The target is a group 1 glycosyl transferase from Bifidobacterium, possibly a single domain of it: MSDHTLLIGNVGRFEPQKNQIHLLNIFSEIHKRCADSCLILIGQGSLEESLHRRVAELGLDRQVIFTGSIYRVEDYYAAMDMFVFPSLFEGLPVAPLEAQCSGLPVVMSKSCTDAVNINVKKNLIIDIQDSDEHIANKIYDWYQCVPKDRKSSVESSQFSMAKQIQSFEKIMEEPLE

The starting design is a 63-residue minibinder: MDYDEAIERMREWLDRVLTPDEPEIRNVFEQFVKAYEAGEEIPARAALRILIAMAEDLVKRRQ

In silico complex, binder last:
């Protein structure tokens, strides 16, 4: 068996439109099926306190990682296994486009425009009006079959903590300025 | 590997290179340490995966 931890990511302002409260509920259901799972929330906004409170209510304090705002997210997509973008509506959102360009499996709400769904074979469209349990099951079942041909995502998820720390220490050797 | 020593070296590096207006990598580092100290290997490894990506981005921005 793999030591793989499923790392699910979301990037966006913490606002009702981006629907992160709903994402927490969906993640809670996924976590029931996959105990080796974590969620990363990249951003900040008006809902930050509400999101922390919901995490505590769900008992997920150790499974949900808050990073704050990030200027360049390209390298962070490499650390994720899937990207979930359950926005209530979008025109042409940048984050899921960037995730798709990195080769990341992407889950998007059907309220996002078809123009953003550029990597059809690695994407899942969900209806955010379905129950959280149904959405979570659909995501989990789909993920078992989606192509996962991203070398950095798969390899890094298999590394021991010791190897991960060694990788960080190698970065520390890089010259700055 | 002496994890406590490695974590302290990582902390010292972050103390040296981070500016006060970019708390994000520090926040994730502290989440890693918290998970590690609680014996929660799965969250600790997830935080480390993110931390590595953040550190790579930091170095790219500073070069």
């Amino acid at each position: 068996m793999s030591d793989h931890t499923l790392l699910i990511g979301n990037v966006g302002r913490f606002e009702p439109q981006k629907n992160q409260i709903h994402l927490l509920n969906i993640f809670s259901e996924i976590h029931k099926r996959c105990a080796d799972s974590c969620l990363i929330l990249i951003g900040q906004g008006s809902l930050e306190e509400s999101l922390h409170r919901r995490v505590a209510e769900l008992g997920l304090d150790r499974q949900v990682i808050f990073t704050g705002s990030i200027y360049r997210v390209e390298d962070y997509y490499a650390a994720m296994d899937m990207f979930v973008f359950p926005s209530l509506f979008e025109g042409l959102p940048v984050a899921p486009l960037e995730a798709q360009c990195s080769g990341l499996p992407v889950v998007m709400s059907k309220s996002c425009t078809d123009a953003v769904n550029i990597n059809v074979k690695k994407n899942l469209i969900i209806d955010i009006q379905d129950s959280d349990e149904h959405i979570a099951n659909k995501i989990y079942d789909w993920y078992q079959c989606v192509p996962k041909d991203r070398k950095s995502s798969v390899e890094s998820s298999q590394f021991s903590m010791a190897k991960q720390i060694q990788s960080f220490e190698k970065i520390m050797e890089e010259p700055l300025e | 590997m002496d994890y406590d020593e490695a974590i302290e070296r990582m902390r010292e590096w972050l103390d040296r290179v981070l500016t006060p207006d970019e708390p994000e990598i520090r926040n994730v580092f502290e989440q890693f340490v918290k998970a590690y100290e609680a014996g929660e290997e799965i969250p600790a490894r997830a935080a480390l995966r993110i931390l590595i990506a953040m550190a790579e981005d930091l170095v790219k921005r500073r070069q």

The binder's three helices begin against a helical stretch of the target that includes M161, Q164, I165, F168 and M172. Its second and third helices also reach a neighboring target surface around R62, D75 and Y76. All structures and binding effects described here are computed, not measured. Each step alters the working design, meaning the best so far, and is compared with it. Residues are the binder's unless identified as the target's.

The first step, Y3I+R45H, is predicted to underperform the starting design. In helix 1, Y3 rests against target M161, A162 and I165, while R45 in helix 3 hydrogen-bonds to the backbone of target D3 and F159. Shorter side chains may fall short of these partners, but the variant cannot be placed reliably.

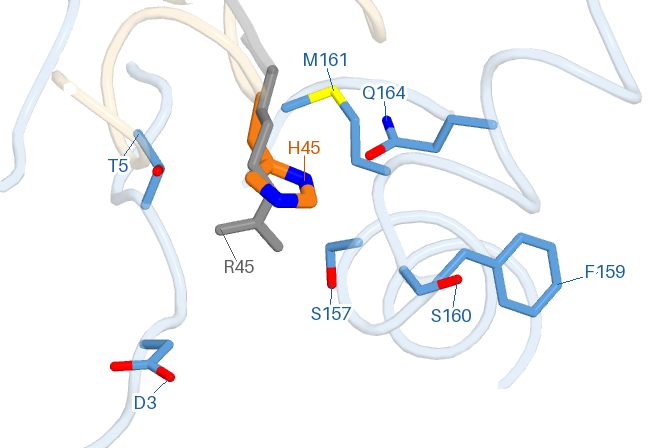
R45H near target D3, F159, M161 and Q164, with the old side chain gray, the new one orange and target residues blue. Each close-up shows one of several predicted models, with close polar atoms joined by dashes; the discussion ignores those that don't recur across predictions.

For R9L+E41Q, the computed verdict is detrimental, and the pose is again uncertain. Leucine cannot replace the salt bridge from R9 to target E169, which is a plausible cause because E41 has no consistent target partner.

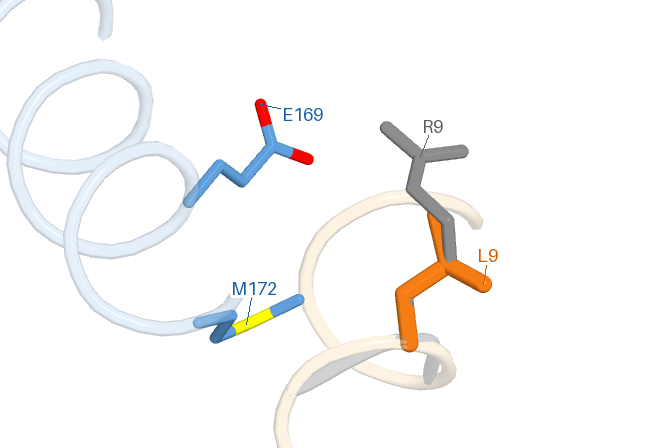
R9L near target E169 and M172, overlaid on the earlier pose.

Next comes V17Y+E40K, predicted to be a looser binder, with no dependable placement. Tyrosine adds bulk where V17 meets target L176, and lysine reverses a loop charge that pairs with target R62. Either could be responsible.

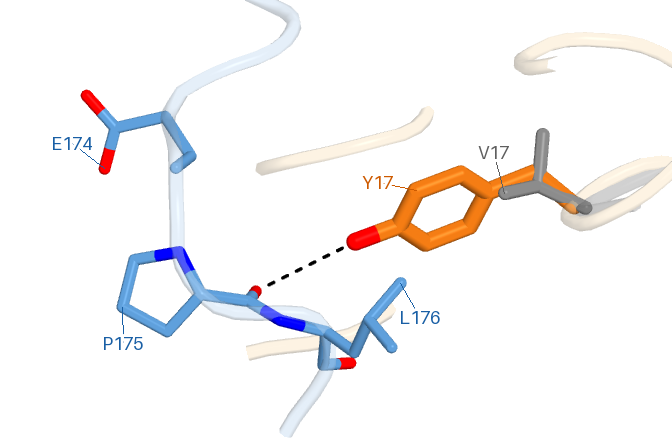
V17Y near target E174, P175 and L176.

Per the model, A47L+I50L+I52N+Q63R probably enhances recognition and becomes the working design. L47 fills out a marginal contact with target I65, and L50 trades target L7 for Y76. N52 stays against target F168 and adds hydrogen bonds to the backbone of that residue and Q164, which isoleucine's side chain cannot make. R63 gives up the glutamine's hydrogen bonds. No single mutation can take the credit.

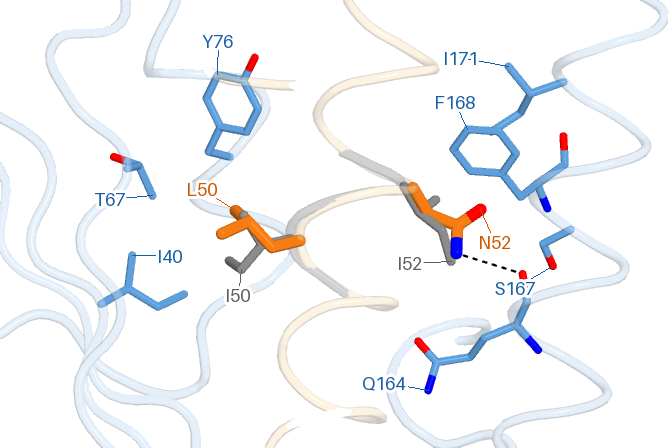
I50L+I52N near target I40, Y76, Q164 and F168.

A6R+E40S may well bind less tightly in the model. R6 gains a salt bridge to target E169, but R9 loses its own, so the arginines may simply compete. Meanwhile, S40 forfeits the salt bridge to target R62.

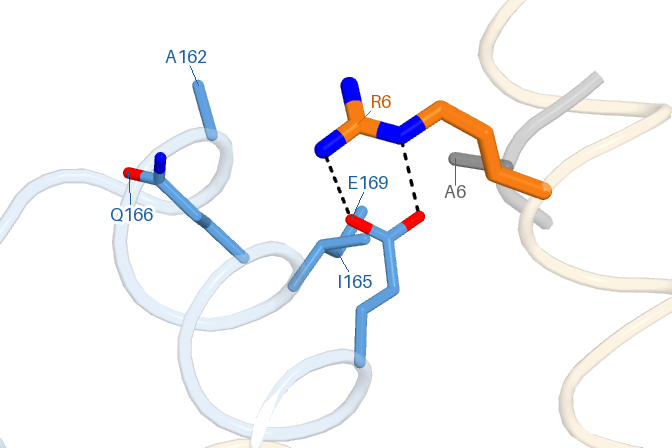
A6R near target I165 and E169.

The predicted binding of V59P parallels that of the working design, which stays unchanged. Proline touches the same target residues as valine: I171, E174 and L176. It usually disrupts helices, but may be tolerated this close to the end of helix 3.

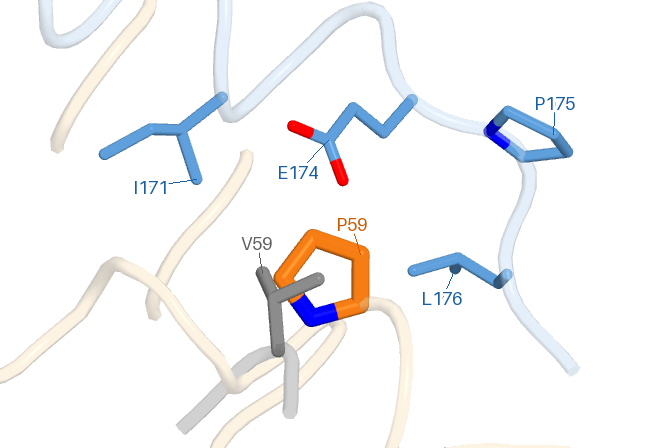
V59P near target I171, E174 and L176.

W13M+Q31L is computed to be detrimental. Methionine keeps the contact with target M172 but loses tryptophan's hydrogen bond to that backbone and its contact with target F168. In helix 2, L31 cannot make glutamine's bond to the backbone of target F66. Both losses may matter.

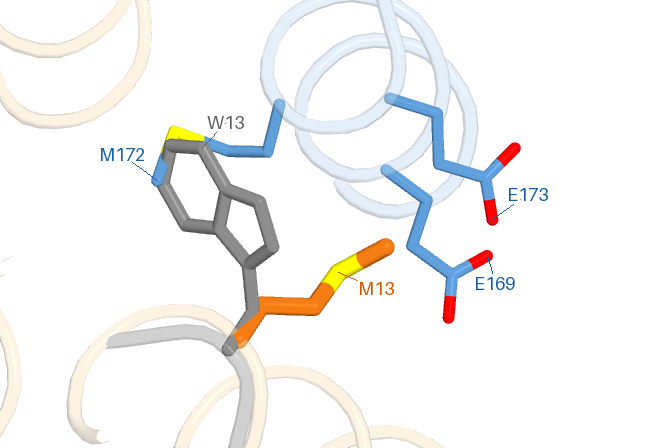
W13M near target E169 and M172, with the two binders overlaid.

With Y3W+L14F+L48Y+R49T, the result is predicted to be a far looser binder, with no trustworthy pose. Larger aromatics may crowd the interface, particularly where L48 nestles against target M161, Q164 and I165. Threonine also removes R49's salt bridge to target D81.

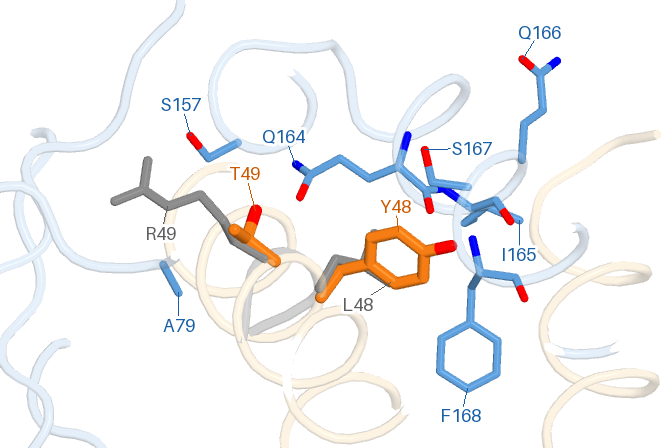
L48Y+R49T near target A79, Q164, I165 and F168, overlaid on the earlier pose.

According to the model, I42E probably impairs recognition severely. I42, early in helix 3, lies against target D36, so glutamate would set one negative charge beside another. Repulsion is a reasonable inference, although the variant's placement is too uncertain to show it.

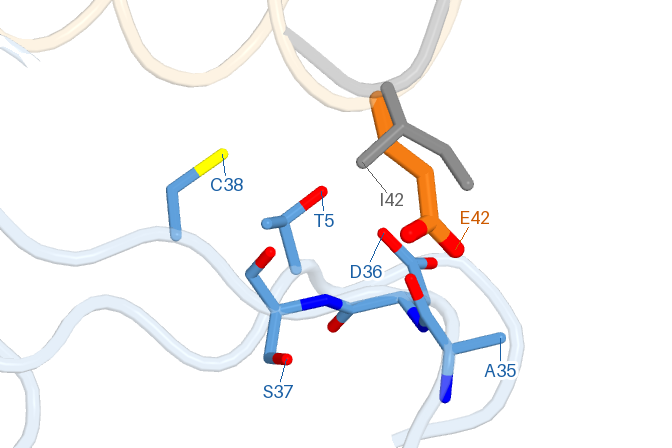
I42E near target T5, D36 and C38, overlaid on the earlier pose.

E40S+A53I may well bind more tightly, by prediction, and is carried forward. Where alanine only grazes the surface, I53 settles against target D75, A78 and A79. S40 remains beside target R62 without a salt bridge. Since E40S also appears in a losing pair, better filling at position 53 is the likelier explanation, though it is not tested alone.

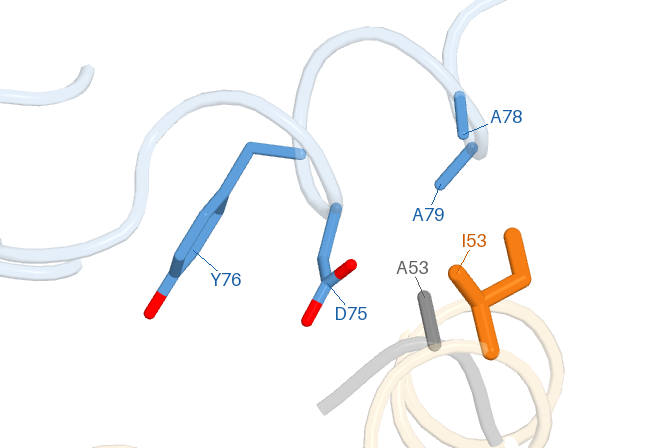
A53I near target D75, Y76, A78 and A79.

A38E is predicted to outperform the working design and replaces it. Both residues at this helix 2 position hydrogen-bond to target R62 through their backbone, so the contacts do not explain the gain.

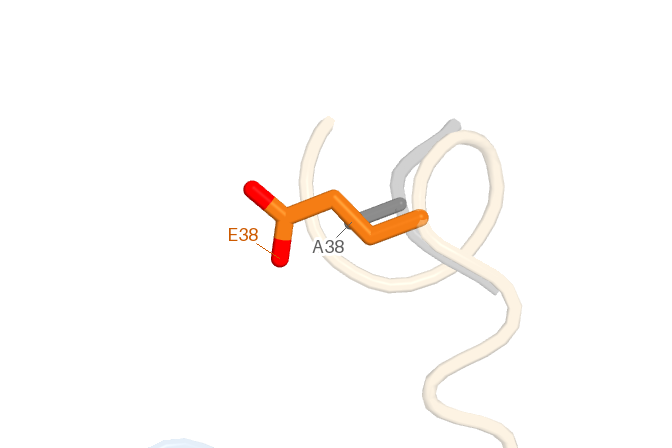
A38E, with no target residue close enough to be drawn.

The computed verdict on M54F is detrimental. Both side chains touch target D75 and Y76, while nearby L50 loses its contact with target D75. A rigid ring may fit less comfortably than flexible methionine, but the evidence is thin.

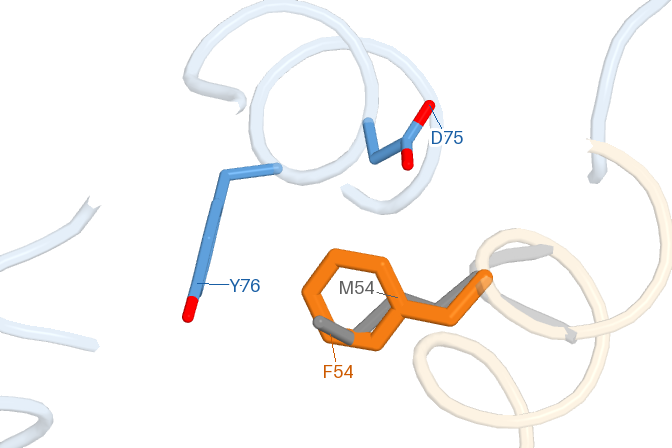
M54F near target D75 and Y76.

P43R+R49L yields what is predicted to be a tighter binder and becomes the working design. The binder shifts on the target. Position 43 leaves target R62 and I65 for a salt bridge with target E98. Position 49 abandons its bridge to target D81, and the leucine sits among target L97, I118, F159 and Q164, a largely nonpolar pocket that seems to suit it. I42 now meets target E74, E98 and S102. The gain belongs to the pair, and earlier contacts need rereading in this new pose.

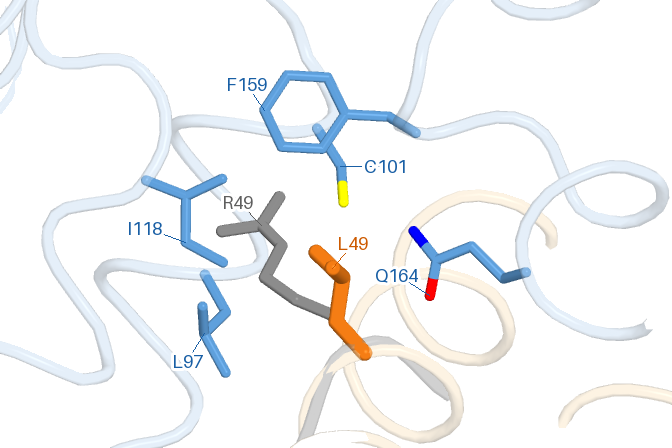
R49L near target L97, I118, F159 and Q164, with the two binders overlaid.

In the model, R9K+L49R probably impairs recognition. K9 fails to keep the salt bridge to target E169. The restored R49 hydrogen-bonds to the backbone of target Q158 but loses target L97 and does not regain its old salt bridge. A charge in this greasy pocket may be costly, though the lysine could share the blame.

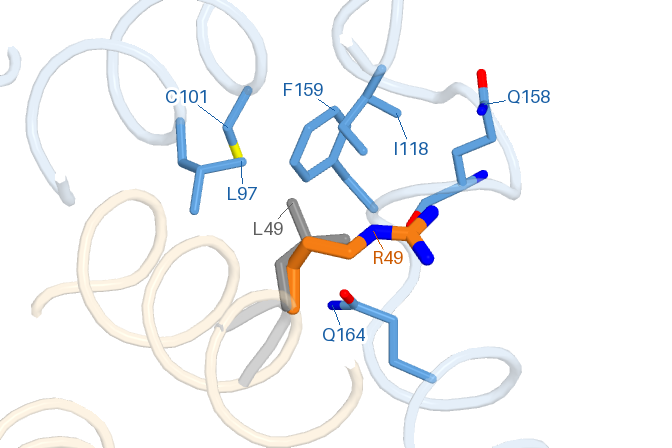
L49R near target L97, I118, Q158 and F159.

Taken alone, R43K is expected to bind about as tightly as the working design, so arginine stays. Lysine preserves the salt bridge to target E98 and adds contact with target Y71, suggesting that either positive side chain serves.

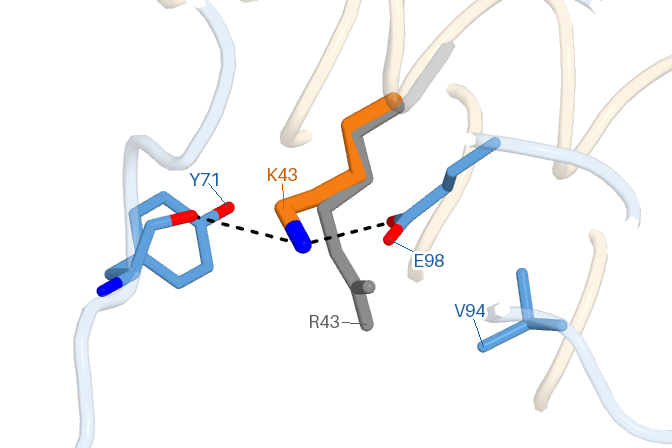
R43K near target Y71, V94 and E98.

M10V+N52M is predicted to underperform the working design. V10 still touches target F168 and adds target M172. M52 spreads across target Q164, S167, F168 and I171, but sacrifices asparagine's hydrogen bonds to target S167 and the neighboring backbone. Extra nonpolar contact apparently does not compensate, although M10V may contribute too.

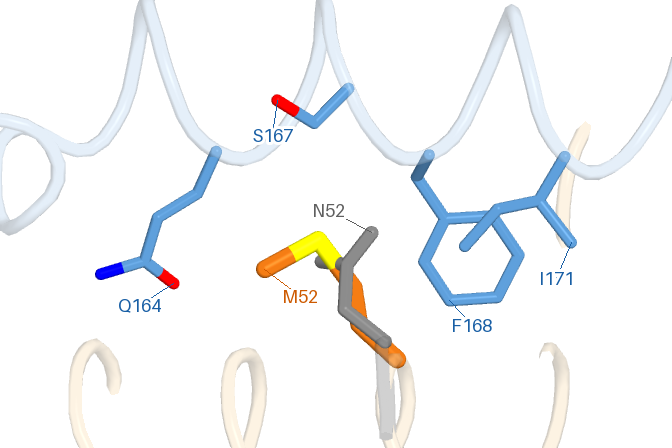
N52M near target Q164, S167, F168 and I171.

For E38I+L49N+L51M+N52F, the computed verdict is strongly detrimental. I38 loses the hydrogen bonds that E38 makes to target Y71 and R72 in the shifted pose. Polar N49 only skims the leucine's pocket, F52 loses the asparagine's hydrogen bonds, and M51 keeps the contact with target F168. Mismatched polarity at several positions probably adds up.

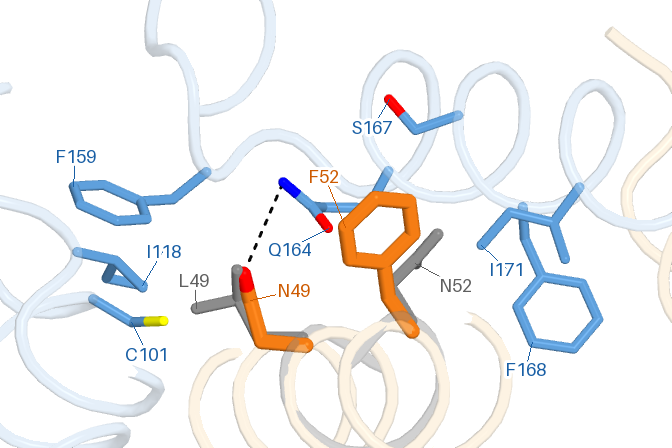
L49N+N52F near target I118, F159, Q164, S167 and F168.

The best design overall is the one reached with P43R+R49L. It carries A38E+E40S+P43R+A47L+R49L+I50L+I52N+A53I+Q63R, has a confidently modelled interface, and is predicted to bind far better than the start: MDYDEAIERMREWLDRVLTPDEPEIRNVFEQFVKAYEEGSEIRARALLLLLNIMAEDLVKRRR

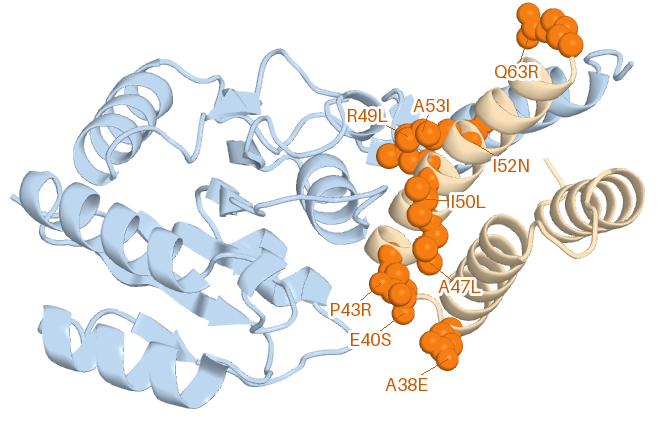
The final complex, with the target pale blue, the binder pale orange and side chains that differ from the start as orange spheres.

The predictions favor an interface built on helix 3, with aliphatic side chains along its nonpolar stretch. L49 occupies the pocket formed by target L97, I118 and F159, and L48 lies against target M161 and I165. L47 meets target V94, while L50, I53 and M54 gather around target L92. From helix 1, Y3 covers target M161 and I165, and W13 covers target F168 and M172.

Polar groups are favored where they have specific partners: asparagine at 52 for target S167 and the adjacent backbone, arginine or lysine at 43 for target E98, arginine at 9 for target E169, and glutamate at 38 for target Y71. Position 59 tolerates proline, at least in the earlier pose.

The predictions argue against polar residues at 49 in the final pose, nonpolar ones at 52, and replacing R9 or W13, though these lessons come from combined mutations. Glutamate at 42 and phenylalanine at 54 each lower predicted binding on their own, but both are tested only before the shift.